User: How does an antibody grip a surface where exposed leucines lie among acidic side chains, lysines and polar backbone? It has to cover the greasy parts without stranding the charges. The target is EsaB, a type VII secretion system accessory factor from Staphylococcus aureus, and the binder is an Fv.

Target sequence: MNQHVKVTFDFTNYNYGTYDLAVPAYLPIKNLIALVLDSLDISIFDVNTQIKVMTKGQLLVENDRLIDYQIADGDILKLL

Starting Fv: VH: QITLKESGPTLVKPTQTLTLTCTFSGFSLSASYMGPSWIRQPPGKALEWLASIIGEDYKLYNPSLKSRLTVTKDTSKNQVVLTMTNMDPVDTATYYCARVKLIGIEYWGQGTLVTVSS VL: DIQMTQSPSSLSTSVGDRVTITCRASQDISKFLAWYQQKPGKAPKLLIYDASSLQSGVASRFSGSGSGTDFTFTISSLQPEDVATYFCQQYDDESYTFGQGTKLEIK

Computed backbone of the complex, before any changes:
């Protein structure tokens, strides 16, 4: 599987910033959040597995995958 | 301090299966972090990514080698195991475990040279 | 697969000189490129990520620039401890392709 998408992750609900990343689109949101946080050395206790796609108003939950939605380069994914 | 150490055979005959183990210290695989990656470097040649475990247990394999590779995680031993079947002399390389991130590879093991010859 | 081509394959220069190494991607990889230093018998060490961001603990004489397909790695003033092989790596997609390396030596 060879599909990444270039998105912005917004962790401002947890007093972190926004981060531009090329991420694998085929991961469940639960695993994608873990990968992103680990890659950025961010520690969030009891992390929420819900992402709002701010640019589209969609909600993705723990077993959803970006590849199954119309997530495009430049979309903003906010951790709720 | 996070450290990674490869262990396994240094000499393998053609057609045999290679099994390598990476042991993590200072980092818990049970924390659902992005797990280890396996990367090899033939003598004098470029590095080649082999496999990764992402998140809890999502496995990624180099497409050109996928049929020969298996990666597994044992969180109770804090270890990751790579199995590579049907070894050939061209597979002679230093094999590294590493902790891959989306922004590069920050932590590498010391590497183990595996020689494949009759 | 995204191919990464480095230039030159080897370079010999003097202490204090400016060193420039380039890496070209076979397709647009935005800024998702890292540079590594590898000394003989050692694992690679990450120097630069996101094309131009300096990894923590890395000397300021190392820098990177570029986006899209053309990337440059620079050592502003070569030091004796900088003798190594240098690699680029893309992480725009899951192939994580490495350049073939540039061997840097001192005259």

Model: In the starting model, VH covers EsaB's Leu27 and Leu35 and forms salt bridges with its Asp38 and Asp41, while VL meets its N-terminal stretch. All structures here, and all verdicts of stronger, weaker or unchanged binding, come from computation rather than measurement. Numbering is sequential along each chain, not by an antibody scheme. Binder residues carry VH or VL, and all others are EsaB's. Each round builds on, and is compared with, the best design so far, called the reference.

User: What do VH p.Met34Arg and VH p.Ile103His do?

Model: The design ranks about the same, so the reference stays. VH Arg34 trades methionine's packing against Leu35 for a salt bridge with Asp38, while VH His103 finds no stable partner where isoleucine only grazes the target. The pose shifts, and polar gains may offset lost packing.

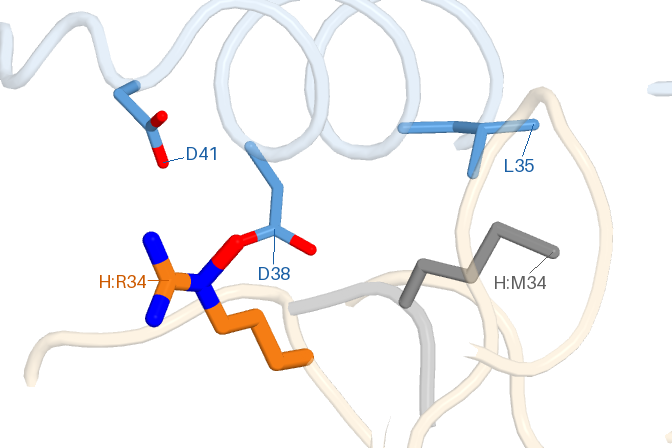
VH p.Met34Arg near Leu35, Asp38 and Asp41, with the old side chain gray, the new one orange and target residues blue. In every panel, a dashed line is a polar contact in that particular model; some don't hold up in repeat predictions, and the text doesn't count them.

User: And VL p.Asp92Ile with VL p.Glu94Met?

Model: Predicted binding is essentially unchanged, and neither is kept. VL Ile92 loses the Lys6 salt bridge, and VL Met94 leaves the N-terminus and Tyr26 for Leu35. Both retain backbone hydrogen bonds to His4, which may explain the tolerance.

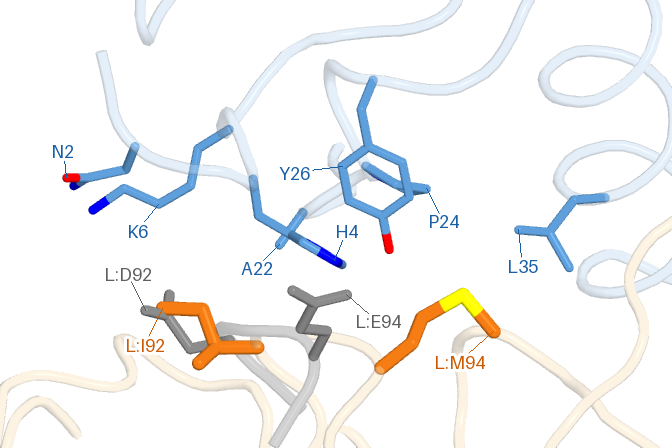
VL p.Asp92Ile and VL p.Glu94Met with His4, Lys6, Tyr26 and Leu35.

User: What about VH p.Ile103Leu and VL p.Lys31Asn?

Model: They rank level with the reference, which stands. VH Leu103 makes no lasting contact, and VL Asn31 brushes Lys6 instead of Asp20. Although the pose moves, both positions remain peripheral.

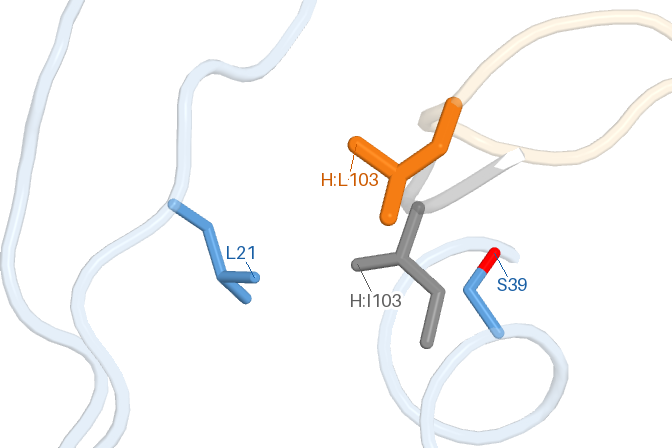
VH p.Ile103Leu near Leu21 and Ser39.

User: How do VH p.Glu56Leu and VL p.Tyr96Trp fare?

Model: This pair outperforms in silico and becomes the reference. VH Leu56 grazes Ala34 rather than Asn31, and VL Trp96 grazes Tyr26 rather than His4. The benefit may be indirect: in the shifted pose, the VH Gly55 backbone and VH Asp57 hydrogen-bond to Asn31, and VH Leu102 reaches Val23. Neither substitution can be credited alone.

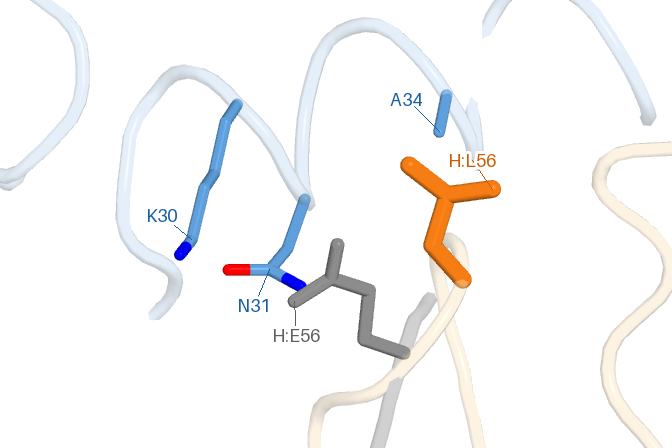
VH p.Glu56Leu near Lys30, Asn31 and Ala34.

User: What happens with VH p.Tyr33Arg and VH p.Gly55Leu?

Model: The design ranks far worse and is dropped. In the reference, VH Tyr33 lies against Ala34, Leu37 and Asp38 and bonds to the Ile44 backbone, while VH Gly55 bonds to Asn31. The variant cannot be placed reliably, so its contacts offer no explanation.

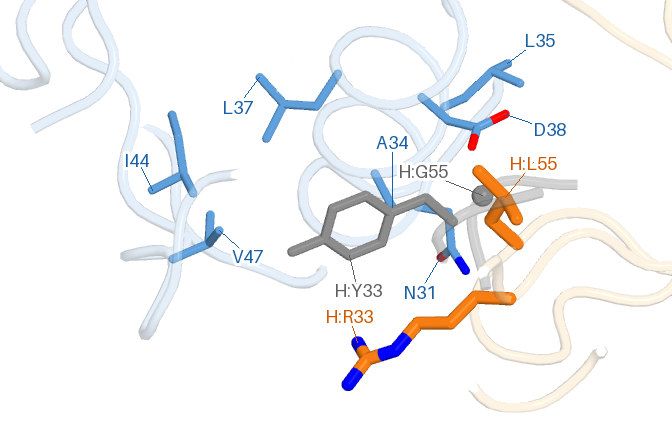
VH p.Tyr33Arg and VH p.Gly55Leu with Asn31, Ala34, Asp38 and Ile44.

User: And VH p.Tyr33Glu with VH p.Gly55Leu?

Model: It is far less likely to bind, by the model, and is discarded. Again the pose is uncertain. Opposite charges at VH position 33 fare alike, casting suspicion on the shared VH Leu55.

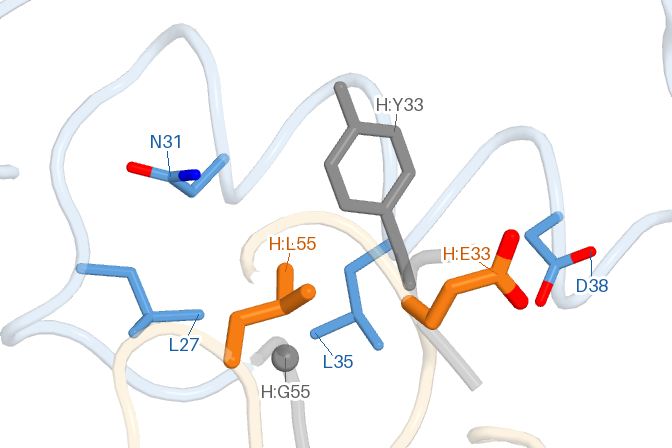
VH p.Tyr33Glu and VH p.Gly55Leu near Asn31, Leu35 and Asp38, with the old binder overlaid on the new pose.

User: What about VH p.Tyr33Trp and VH p.Ile54Val?

Model: They probably impair predicted binding, so the reference holds. VH Trp33 keeps only Ala34 and, lacking tyrosine's hydroxyl, makes no bond to the Ile44 backbone. VH Val54 adds Leu35 to its Leu27 contact, but VH Gly55 lets go of Asn31. The lost hydrogen bonds may outweigh the gains.

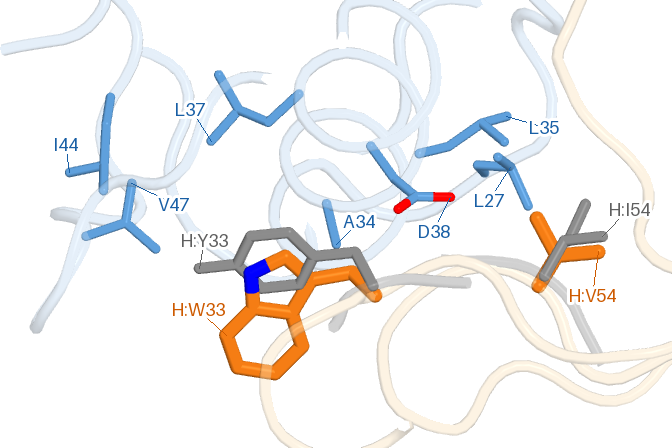
VH p.Tyr33Trp and VH p.Ile54Val with Leu27, Ala34, Leu35 and Ile44.

User: How about VH p.Tyr33Arg with VL p.Phe32Val?

Model: This design is predicted to bind far better and becomes the reference. VH Arg33 preserves tyrosine's contacts, as suits a long side chain tipped with hydrogen-bond donors. The smaller VL Val32 keeps His4 and releases Ala22, while VL Asp92 gains hydrogen bonds to His4 and VH Ile54 regains Leu35. Less bulk may let VL settle better, though neither substitution is isolated.

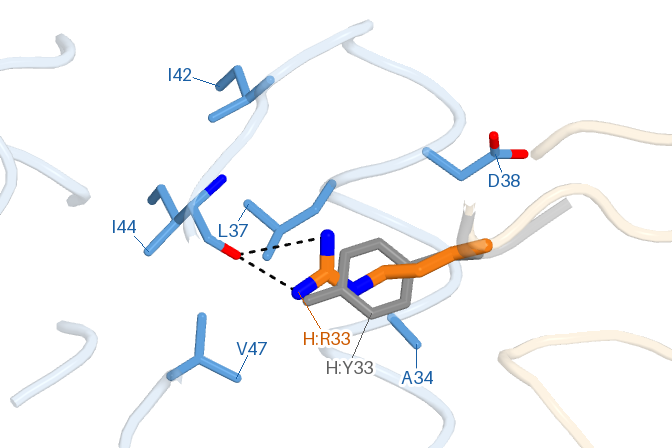
VH p.Tyr33Arg near Ala34, Leu37, Asp38 and Ile44.

User: What do VH p.Gly35Gln and VH p.Gly55Leu do?

Model: They underperform badly in silico and are not kept. VH Gln35, like glycine, only skims the target. VH Leu55 presses against Lys30, Asn31 and Ala34 but loses its backbone bond, and VH Arg33 loses Asp38 and Ile44. The added bulk may unseat the loops.

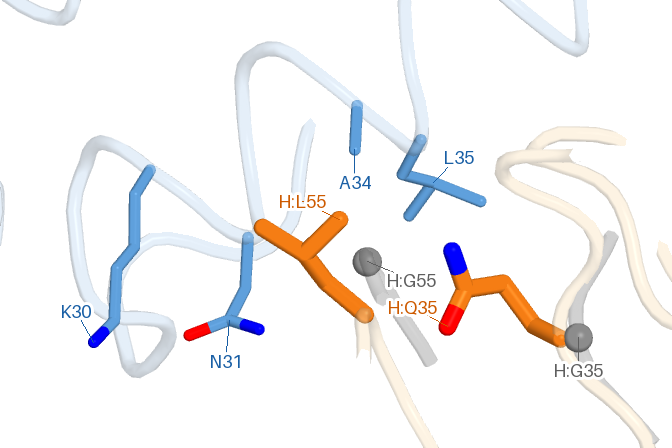
VH p.Gly35Gln and VH p.Gly55Leu near Asn31, Ala34 and Leu35, with the old binder overlaid on the new pose.

User: And VH p.Gly55Leu with VH p.Leu56Phe?

Model: Predicted binding is much worse, leaving the reference in place. VH Leu55 keeps the Asn31 bond, and both new side chains add packing along that helix. Yet VH Arg33 comes off Ala34, Leu37 and Asp38, suggesting that local gains cost a neighboring loop its grip.

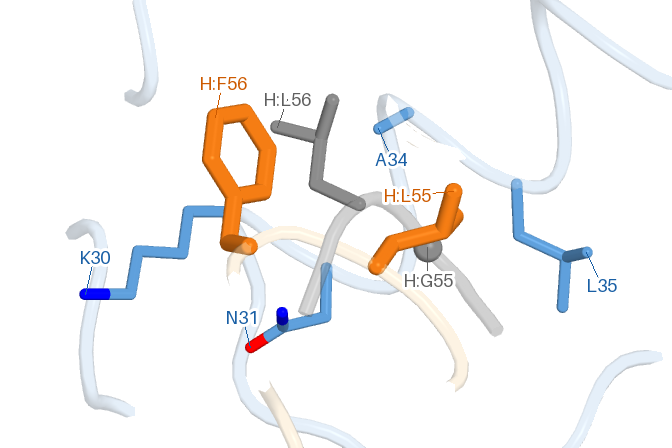
VH p.Gly55Leu and VH p.Leu56Phe with Lys30, Asn31, Ala34 and Leu35.

User: What about VH p.Gly55Gln and VL p.Asp92Glu?

Model: The pair ranks far worse and is set aside. VL Glu92 preserves most of aspartate's contacts. VH Gln55 holds Asn31 and adds packing and a hydrogen bond to Asp38, but VH Arg33 again leaves the helix. Size, more than polarity, seems to be the trouble.

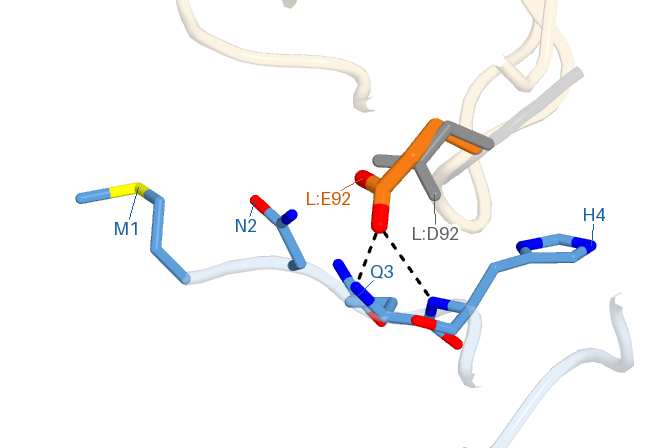
VL p.Asp92Glu near Asn2, Gln3 and His4.

User: How does VH p.Gly55Gln fare with VL p.Ser30Asp?

Model: By the model, it is much less likely to bind, so neither carries forward. VL Asp30, replacing a barely engaged serine, pairs with Lys6 but approaches the like-charged Asp73. VH Gln55 again reaches Asp38, while VH Arg33 loses Ala34, Leu37 and Ile44.

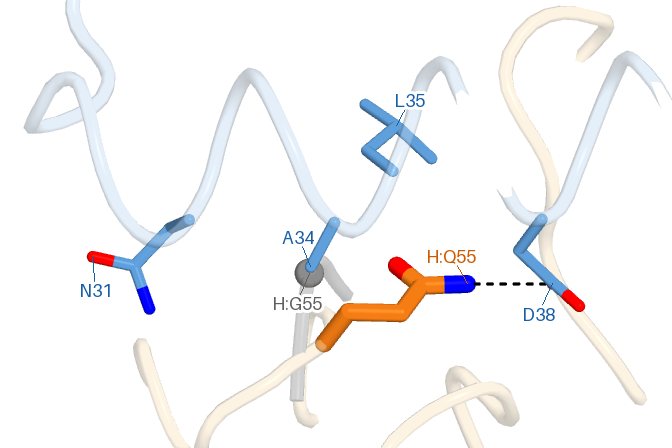
VH p.Gly55Gln near Asn31, Ala34, Leu35 and Asp38.

User: And VH p.Arg99His with VL p.Ser30Gln?

Model: These are predicted to impair binding and are dropped. VH His99, shorter and mostly neutral, forfeits the Asp38 salt bridge, a plausible cause, though VH Arg33 also loses contacts. VL Gln30 gains Asn2 packing and a bond to the His4 backbone, apparently too little to compensate.

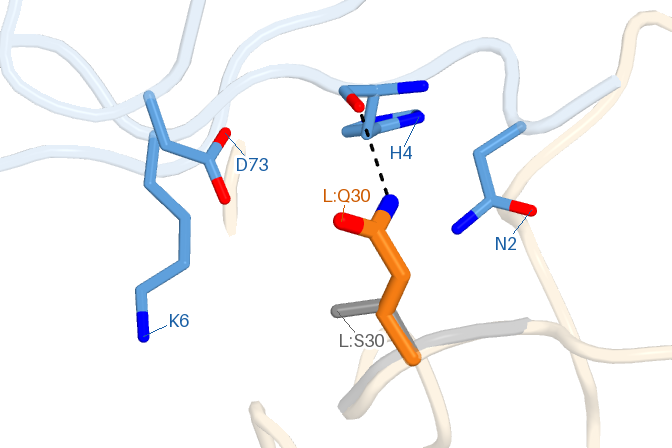
VL p.Ser30Gln near Asn2, His4 and Lys6.

User: What happens with VH p.Gly55Leu and VL p.Ser30His?

Model: The design underperforms severely in silico, and the reference stays. No dependable pose emerges to show what becomes of the Asn31 bond, but the result matches the other rounds containing VH Leu55.

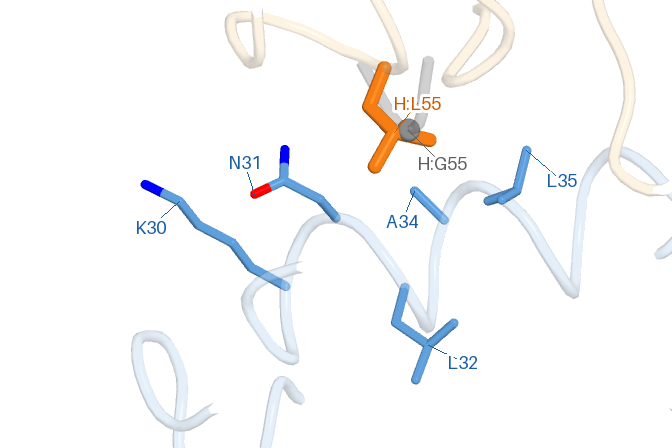
VH p.Gly55Leu near Asn31, Ala34 and Leu35.

User: What about VH p.Arg33Gln and VH p.Leu60Ser?

Model: They rank worse and are not adopted. VH Gln33 retains Ala34 but loses Leu37, Asp38 and the Ile44 backbone, perhaps for lack of reach. VH Ser60 gives up only a faint touch on Tyr26, although it could share the blame.

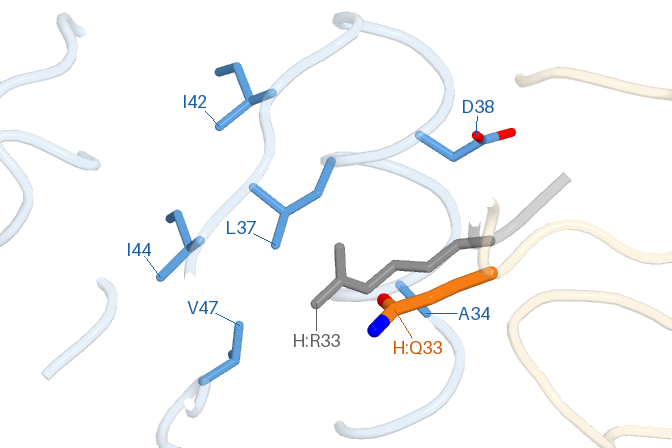
VH p.Arg33Gln near Ala34, Leu37, Asp38 and Ile44.

User: How do VH p.Gly35Ser and VL p.Lys31Asp fare?

Model: Together they are predicted to improve binding, giving a new reference. VL Asp31 forms a salt bridge with Lys6 where lysine has no steady partner, and VH Ser35 lightly touches Leu35 as well as Asp38. Elsewhere, VH Asp57 pairs with Lys30 and VH Leu60 settles against Tyr26. Better charge matching, altered seating or both may contribute.

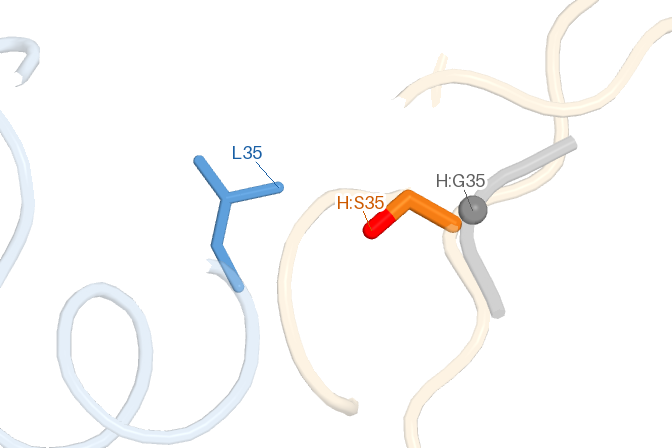
VH p.Gly35Ser near Leu35.

User: And VH p.Arg33Tyr with VL p.Asp31Lys?

Model: The ranking hardly moves, so the reference is retained. VH Tyr33 covers Ala34 and Leu37 and bonds to the Phe45 backbone, much as arginine does. The salt bridges to Lys6 and Lys30 disappear, suggesting that they are dispensable or that tyrosine compensates.

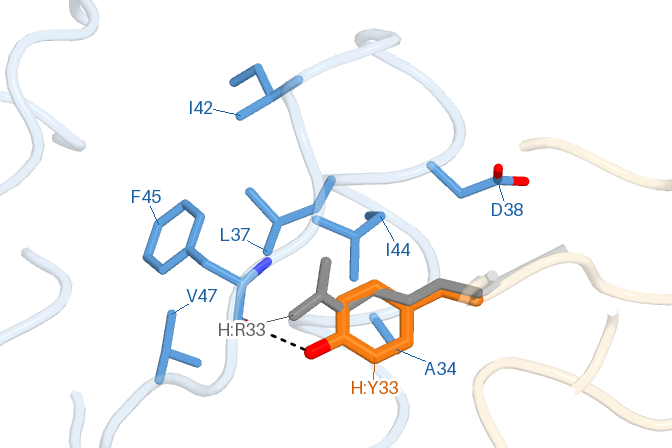
VH p.Arg33Tyr near Ala34, Leu37, Ile44 and Phe45.

User: What do VH p.Gly55Leu and VL p.Trp96Tyr do?

Model: The variant is predicted to bind far worse and is rejected. VL Tyr96 turns a glancing contact with Tyr26 into a hydrogen bond, and VH Leu55 keeps Asn31 while adding Ala34 and Asp38. However, VH Arg33 loses Ala34, Leu37 and Ile44, again consistent with crowding.

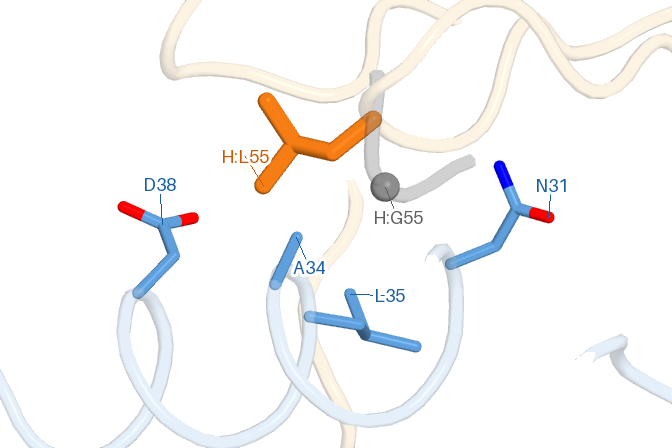
VH p.Gly55Leu near Asn31, Ala34, Leu35 and Asp38.

User: Which design is best overall, and what does EsaB want from a binder?

Model: The best carries VH p.Tyr33Arg, p.Gly35Ser and p.Glu56Leu, with VL p.Lys31Asp, p.Phe32Val and p.Tyr96Trp. It ranks far better than the start, and its interface is confidently predicted.

Its sequence: VH: QITLKESGPTLVKPTQTLTLTCTFSGFSLSASRMSPSWIRQPPGKALEWLASIIGLDYKLYNPSLKSRLTVTKDTSKNQVVLTMTNMDPVDTATYYCARVKLIGIEYWGQGTLVTVSS VL: DIQMTQSPSSLSTSVGDRVTITCRASQDISDVLAWYQQKPGKAPKLLIYDASSLQSGVASRFSGSGSGTDFTFTISSLQPEDVATYFCQQYDDESWTFGQGTKLEIK

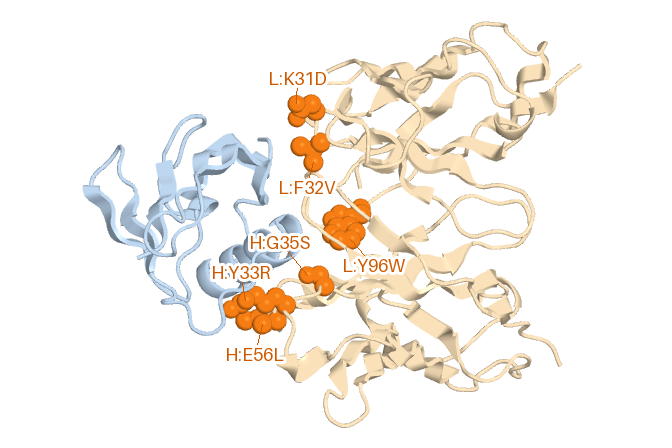
The whole final complex, with EsaB pale blue, the Fv pale orange and side chains that differ from the start as orange spheres.

The predictions favor a hydrophobic center, with VH Ile54, VH Tyr58 and VH Leu102 covering the patch around Leu27 and Leu35. Complementary charges surround it: VH Arg99 for Asp38, VH Lys101 for Asp41 and, less clearly needed, VH Asp57 for Lys30 and VL Asp31 for Lys6. VH position 33 suits arginine or tyrosine, which can lie across Ala34 and Leu37 and still hydrogen-bond to the loop backbone beyond. In VL, the favored design has a small hydrophobic residue at position 32 and a backbone bond from position 92 to His4.

Above all, the predictions favor keeping VH Gly55 against Asn31. Every design with leucine or glutamine there ranks far worse, whatever the accompanying substitution. With less certainty, they argue against glutamine or tryptophan at VH position 33 and against losing the VH Arg99 salt bridge. On this helix, avoid bulk that adds contacts for one loop while displacing its neighbor.